# Shaping a nanobody against a BLUF domain-containing protein

The starting design is a 115-residue nanobody that sits against a helix and nearby loops of its target, a BLUF domain-containing protein from Mucilaginibacter. All structures and outcomes here are computed, and none has been confirmed by experiment.

Target: MEYLVYISTAKKLMGDDELLNLLQTARIKNFAHNVTGMLLYSEGTFIQALEGEKEDLYKIYNAIQLDSRHRNIVLMITGMVEERIFPKWSMAFASVNAGLLKNVEGFLNPANKNVASDNNHTAVIMLKTFAETNKLSLSFN

Starting design: QLQLVESGGGLVQAGGSMRLSCAASRNIILDIVGWHRQAPGKQRELVAKILVDVAKYADSVKGRFTISRDNTKNTVYLQMNSLKVEDTAVYYCAADDLDTGDEYWGQGTQVTVSS

Predicted structure:
Amino acid sequence: MEYLVYISTAKKLMGDDELLNLLQTARIKNFAHNVTGMLLYSEGTFIQALEGEKEDLYKIYNAIQLDSRHRNIVLMITGMVEERIFPKWSMAFASVNAGLLKNVEGFLNPANKNVASDNNHTAVIMLKTFAETNKLSLSFN
Amino acid sequence: QLQLVESGGGLVQAGGSMRLSCAASRNIILDIVGWHRQAPGKQRELVAKILVDVAKYADSVKGRFTISRDNTKNTVYLQMNSLKVEDTAVYYCAADDLDTGDEYWGQGTQVTVSS
């Protein structure tokens, strides 16, 4: 199966309710298409890893490119993966806002295998680098 | 913390119907909830799963089984129709918490389909 990582810019800063709505909508859509991954947001910037079968993955990615909530979508990497990196999640989301940070804390913990199956995978490293650079793990509790 | 309790299993004749219930200790509409089964000497396999109102099925049960939910009771159902002897297994309810990545399992309920 294939994976991709992209980065994009929100058209305006998003509040917690808007981010929660985005997360719920994305989880349902990705679940319907057997697409898994992780979406992170900080200060108007999105980064997302997605994985799935080629047709399903690019159906989701094409819809993302048309989404009016963001712009300047840059595809950072694509590739092949033998097994899902995020096998138990249709979608995950994190933000500097309190209620959404639990996912990021689990993801950033290298001993936690429940979030990512391969912590050395390029997509995981990119997402962890984004989270650490934006101090997403420092706003918790 | 999430606790799952299955019920509704038992003995049924081939061609018959049965409904399994999975009662949850909290609201599970935003979790992926599924039914798995394990026949004697076989690996556990996914039967059906649901997120919100989107349902998916294994090929072996498609058209015969229906997964559904009652959110006022925090309960997910598996309606099993046109049962076959090969449907005999222990059926487990499972949930994946999409916020934590944690996985939760019930204790299982036996379904036995007699010829």

Numbering runs sequentially along each chain, without an antibody scheme. The binder's first two binding loops, CDR1 and CDR2, cover the target's helical residues Gln24, Arg27, Ile28, Phe31 and Ala32. The third, CDR3, forms salt bridges with target Arg27 and Lys88.

## The helix and the charged contacts

Problem: Binder Lys56 lies against target Phe31 and Ala32, hydrogen-bonding to the Phe31 backbone and to Asn34. Binder Leu98 rests on target Arg27, which its backbone also hydrogen-bonds. Could Lys56 to Asn with Leu98 to Gly give a tighter hold?

Solution: No, the predicted hold is far looser, with no reliable pose. Both shorter residues probably surrender contacts, though their effects cannot be separated here.

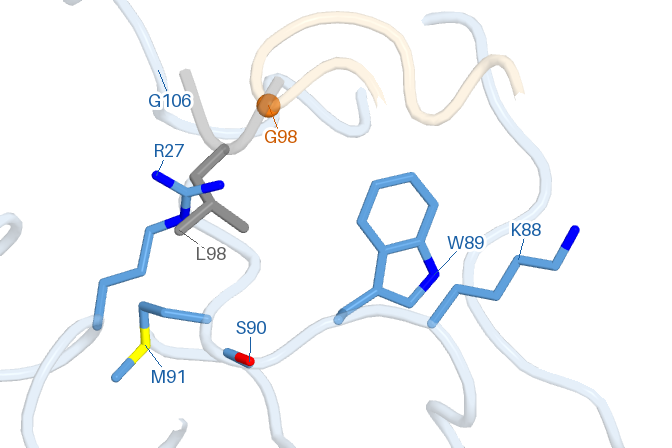
Leu98 to Gly near target Arg27 and Lys88 to Met91, with the old side chain gray, the new residue orange and target residues blue. Here and below, any dashes link polar atoms that lie close in one sampled model; the text goes by what most predictions agree on, which may be fewer bonds.

Problem: Binder Glu103 forms the salt bridge with target Lys88. Would ordering Glu103 to Asp give you a better binder?

Solution: No, a far worse one is predicted, and its placement is uncertain. Aspartate keeps the charge but is one carbon shorter, so reach probably matters.

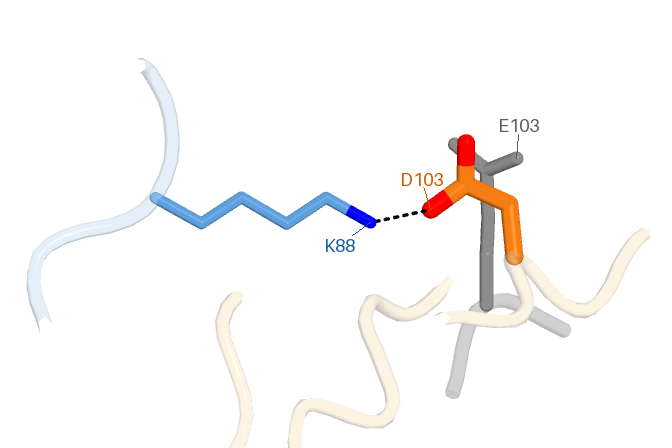
Glu103 to Asp beside target Lys88.

Problem: Binder Lys56 touches target Phe31, Ala32 and Asn34. Does Lys56 to Gly alone favour binding or disfavour it?

Solution: It strongly disfavours predicted binding, and no clear pose emerges. Glycine removes the side chain's packing and hydrogen bonds, and may also loosen the backbone.

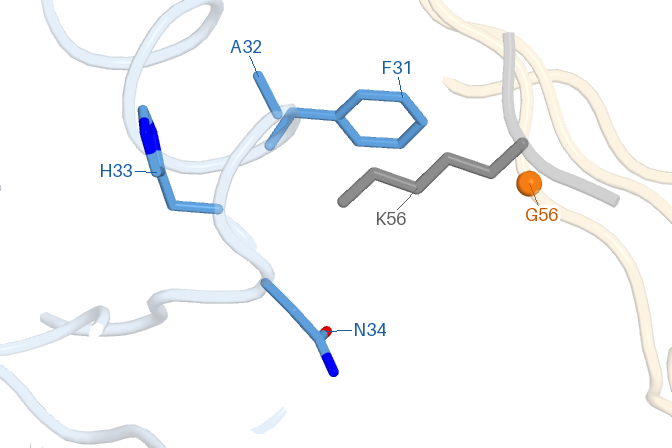
Lys56 to Gly beside target Phe31, Ala32, His33 and Asn34.

## In and around CDR2 and CDR3

Problem: Binder Asp97 has no consistent contact with the target. Does Asp97 to Ile reduce affinity?

Solution: Yes, computed affinity falls sharply, leaving the pose unresolved. The contacts do not explain this, though aspartate might help shape CDR3.

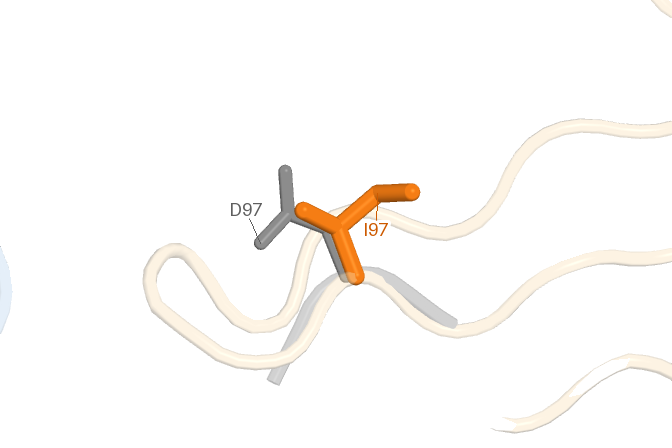
Asp97 to Ile laid onto the earlier pose, with no target residue close enough to draw.

Problem: Binder Val54 sits against target Phe31 and Ala32, while binder Asp96 grazes target Lys88. Would Val54 to Gly with Asp96 to Arg bind any differently from the best design so far?

Solution: Yes, it is expected to bind far more weakly, with no dependable placement. Glycine may leave a gap over the helix, arginine may repel Lys88, or both.

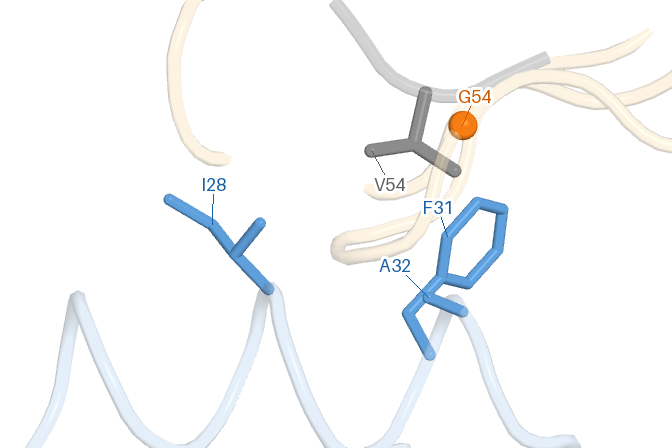
Val54 to Gly laid onto the earlier pose, near target Ile28, Phe31 and Ala32.

Problem: Binder Asp99 forms the salt bridge with target Arg27, while Asp97 lacks a regular partner. Could Asp97 to Val with Asp99 to Gln tighten the hold?

Solution: No, the modelled hold stays similar, in a different pose. Gln99 meets target Thr45 and hydrogen-bonds to Asn134, while Val97 makes no lasting contact. The new contacts may offset the lost salt bridge, but the variant is not kept.

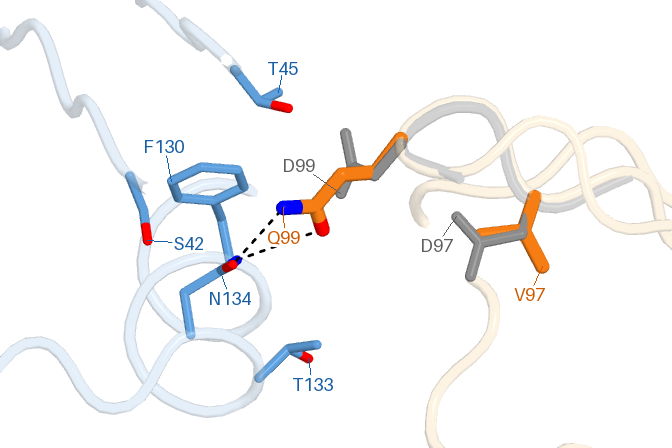
Asp99 to Gln and Asp97 to Val near target Thr45, Phe130 and Asn134, with the old binder laid onto the new pose.

Problem: Binder Val52 touches target Ile28, and binder Lys56 hydrogen-bonds to target Phe31 and Asn34. Would ordering Val52 to Ile with Lys56 to Tyr give you a better binder?

Solution: No, the prediction is much worse and offers no trustworthy pose. A rigid ring probably cannot reproduce lysine's hydrogen bonds, although the larger isoleucine could also contribute.

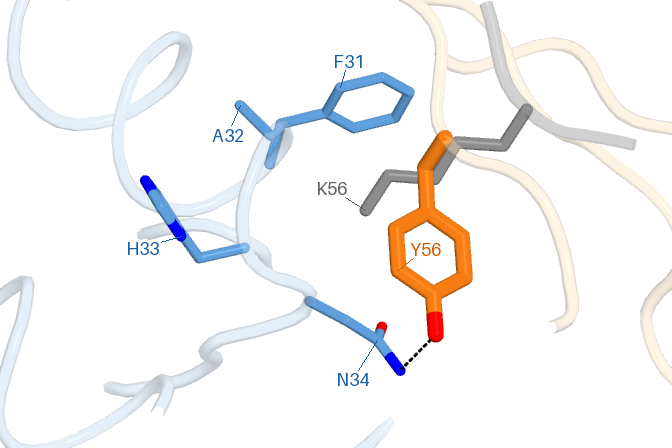
Lys56 to Tyr beside target Phe31, Ala32, His33 and Asn34.

Problem: Binder Lys49 leans on target Phe31, and binder Leu98 on target Arg27. Does Lys49 to Pro with Leu98 to Gln favour binding or disfavour it?

Solution: It favours predicted binding, and both substitutions enter the best design so far. Pro49 still touches Phe31. Gln98 keeps the Arg27 contacts and adds hydrogen bonds to the backbone of target Lys88 and Ser90. Its amide plausibly suits this loop better than leucine's hydrocarbon, though proline may share the credit.

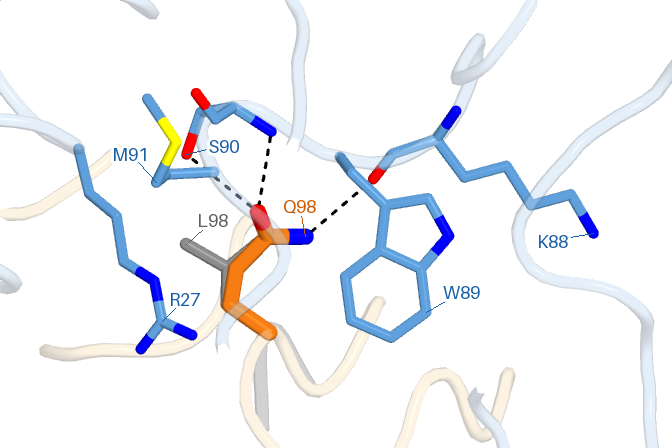
Leu98 to Gln among target Arg27, Lys88, Trp89, Ser90 and Met91.

Problem: Binder Ile50 only brushes target Phe31, and binder Asp99 pairs with target Arg27. Does Ile50 to Arg with Asp99 to Glu reduce affinity?

Solution: Yes, predicted affinity drops steeply, and the pose becomes uncertain. Arginine may disturb the nanobody's own packing, or the longer acid may misalign the salt bridge.

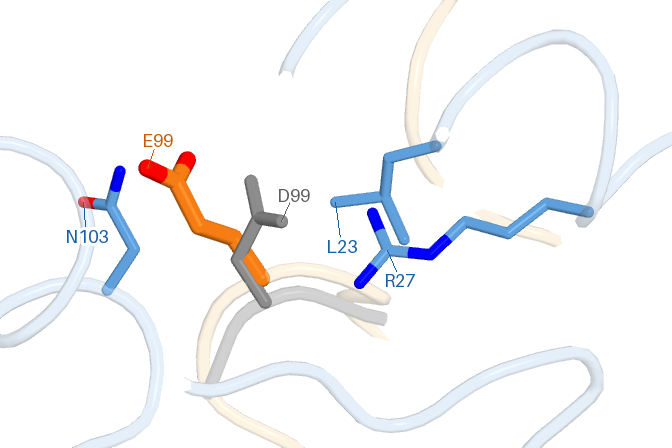
Asp99 to Glu laid onto the earlier pose, near target Leu23, Arg27 and Asn103.

## Around target Phe31 and Ile28

Problem: Binder Ile32 and Lys56 both touch target Phe31, and the lysine still makes its hydrogen bonds. Would Ile32 to Asn with Lys56 to Tyr change binding?

Solution: Yes, modelled binding is far weaker, without a convincing pose. Polar asparagine probably suits the phenyl ring poorly, and tyrosine again removes lysine's amino group.

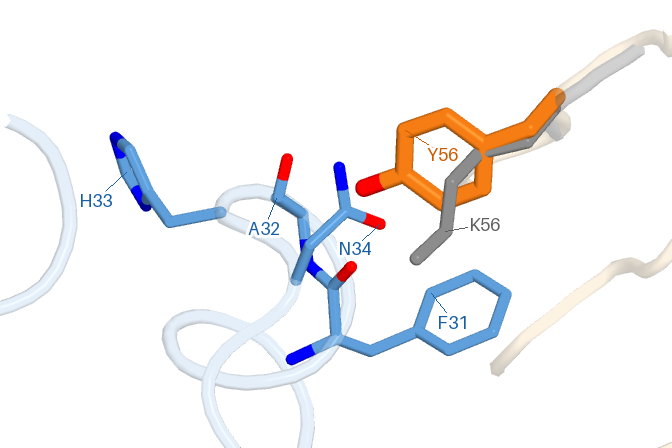
Lys56 to Tyr laid onto the earlier pose, near target Phe31, Ala32 and Asn34.

Problem: Binder Lys56 links target Phe31 and Asn34, while binder Asp97 now skims target Trp89. Could Lys56 to Leu with Asp97 to Ile give a tighter hold?

Solution: No, the computed hold is looser. The binder shifts, placing Leu56 against target Ile28 and Lys29, while Ile97 finds no stable partner. Greasy contact may not compensate for lost hydrogen bonds, but Ile97 is also unfavourable alone.

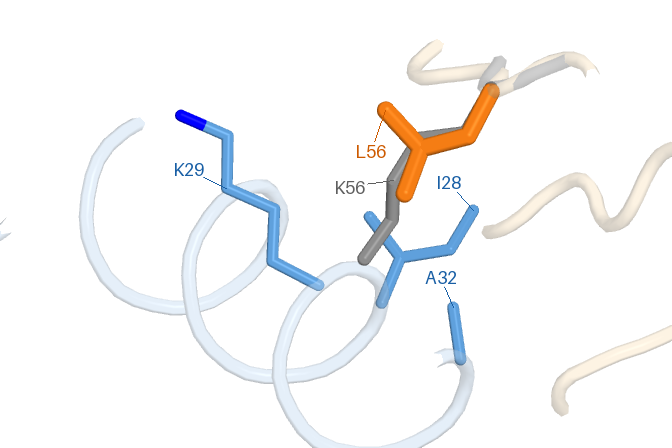
Lys56 to Leu near target Ile28, Lys29 and Ala32, with the old binder laid onto the new pose.

Problem: Binder Val52 rests on target Ile28, and binder Asp99 bridges to target Arg27. Would ordering Val52 to Phe with Asp99 to Ile give you a better binder?

Solution: No, a worse one is expected. Phe52 still meets Ile28, while Ile99 lies against target Glu105. Trading a salt bridge for hydrocarbon beside an acid is a plausible cost, though neither substitution is tested alone.

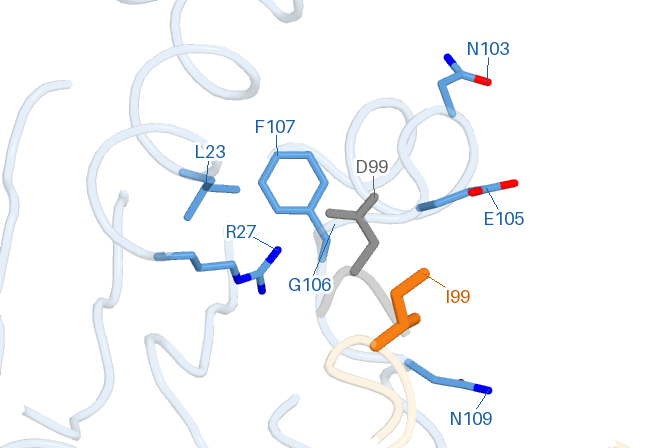
Asp99 to Ile near target Leu23, Arg27 and Glu105.

## CDR1 and the target's Trp89 loop

Problem: Binder Ile28 makes no persistent target contact, and binder Leu30 now only grazes target Gln24. Does Ile28 to Thr with Leu30 to Tyr favour binding or disfavour it?

Solution: It favours binding in the prediction, and both are carried forward. Tyr30 settles against Gln24, while Thr28 remains without a partner. The larger ring probably closes a gap, although an indirect effect of threonine is possible.

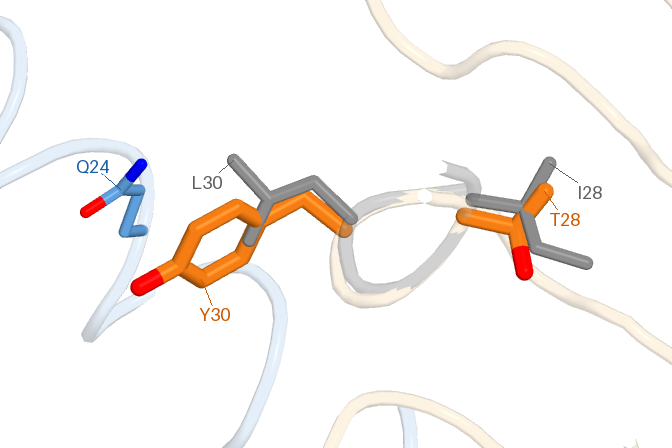
Leu30 to Tyr and Ile28 to Thr, with target Gln24.

Problem: Binder Asp96 has no regular target contact in the best design so far. Does Asp96 to Phe reduce affinity?

Solution: No, predicted affinity increases, and the substitution is kept. Phe96 lies against target Lys88 and Trp89, while binder Gln98 exchanges its hydrogen bond to the Lys88 backbone for one to the Met91 backbone. The ring likely supplies nonpolar packing that neither aspartate nor arginine matches.

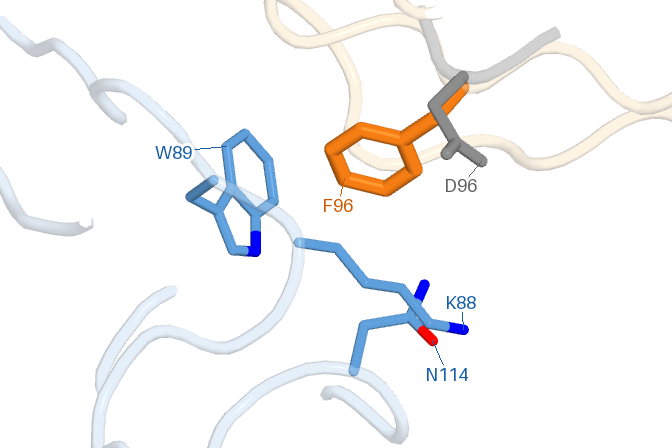
Asp96 to Phe beside target Lys88, Trp89 and Asn114.

Problem: Binder Tyr30 covers target Gln24, while binder Gln98 engages target Arg27, Ser90 and Met91. Would Tyr30 to Leu with Gln98 to Glu bind any differently?

Solution: Yes, far more weakly by prediction, with no settled pose. Glutamate lacks glutamine's side-chain hydrogen-bond donor, and leucine offers Gln24 less surface, so either could contribute.

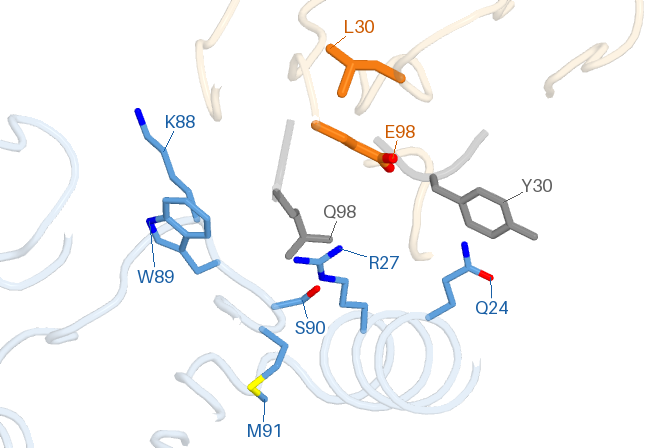
Gln98 to Glu and Tyr30 to Leu laid onto the earlier pose, near target Gln24, Arg27, Ser90 and Met91.

## What the target wants

The best design overall carries Ile28 to Thr, Leu30 to Tyr, Lys49 to Pro, Asp96 to Phe and Leu98 to Gln. Its interface is modelled with confidence, and its predicted binding is far better than the starting design's.

Final design: QLQLVESGGGLVQAGGSMRLSCAASRNTIYDIVGWHRQAPGKQRELVAPILVDVAKYADSVKGRFTISRDNTKNTVYLQMNSLKVEDTAVYYCAAFDQDTGDEYWGQGTQVTVSS

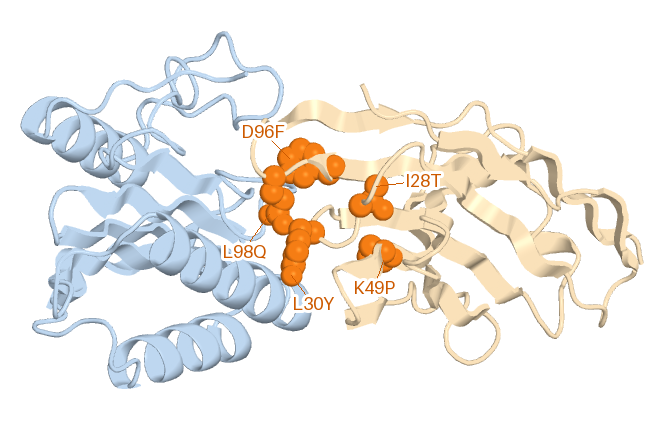
The final complex, with the target pale blue, the binder pale orange and side chains that differ from the start as orange spheres.

The predictions favour nonpolar cover for the target helix around Ile28, Phe31 and Ala32, supplied by binder Ile32, Pro49, Leu51, Val52 and Val54. Beside this patch, they favour the long, hydrogen-bonding Lys56. Aromatic rings suit binder position 96, against target Lys88 and Trp89, and probably position 30, against target Gln24. A neutral amide at binder position 98 appears to suit the target loop's backbone, while binder Asp99 and Glu103 pair with target Arg27 and Lys88.

The predictions argue against replacing binder Lys56, shortening Glu103 or putting isoleucine at position 97. Paired substitutions also suggest, less firmly, avoiding glycine or asparagine in the nonpolar patch and an acid at position 98.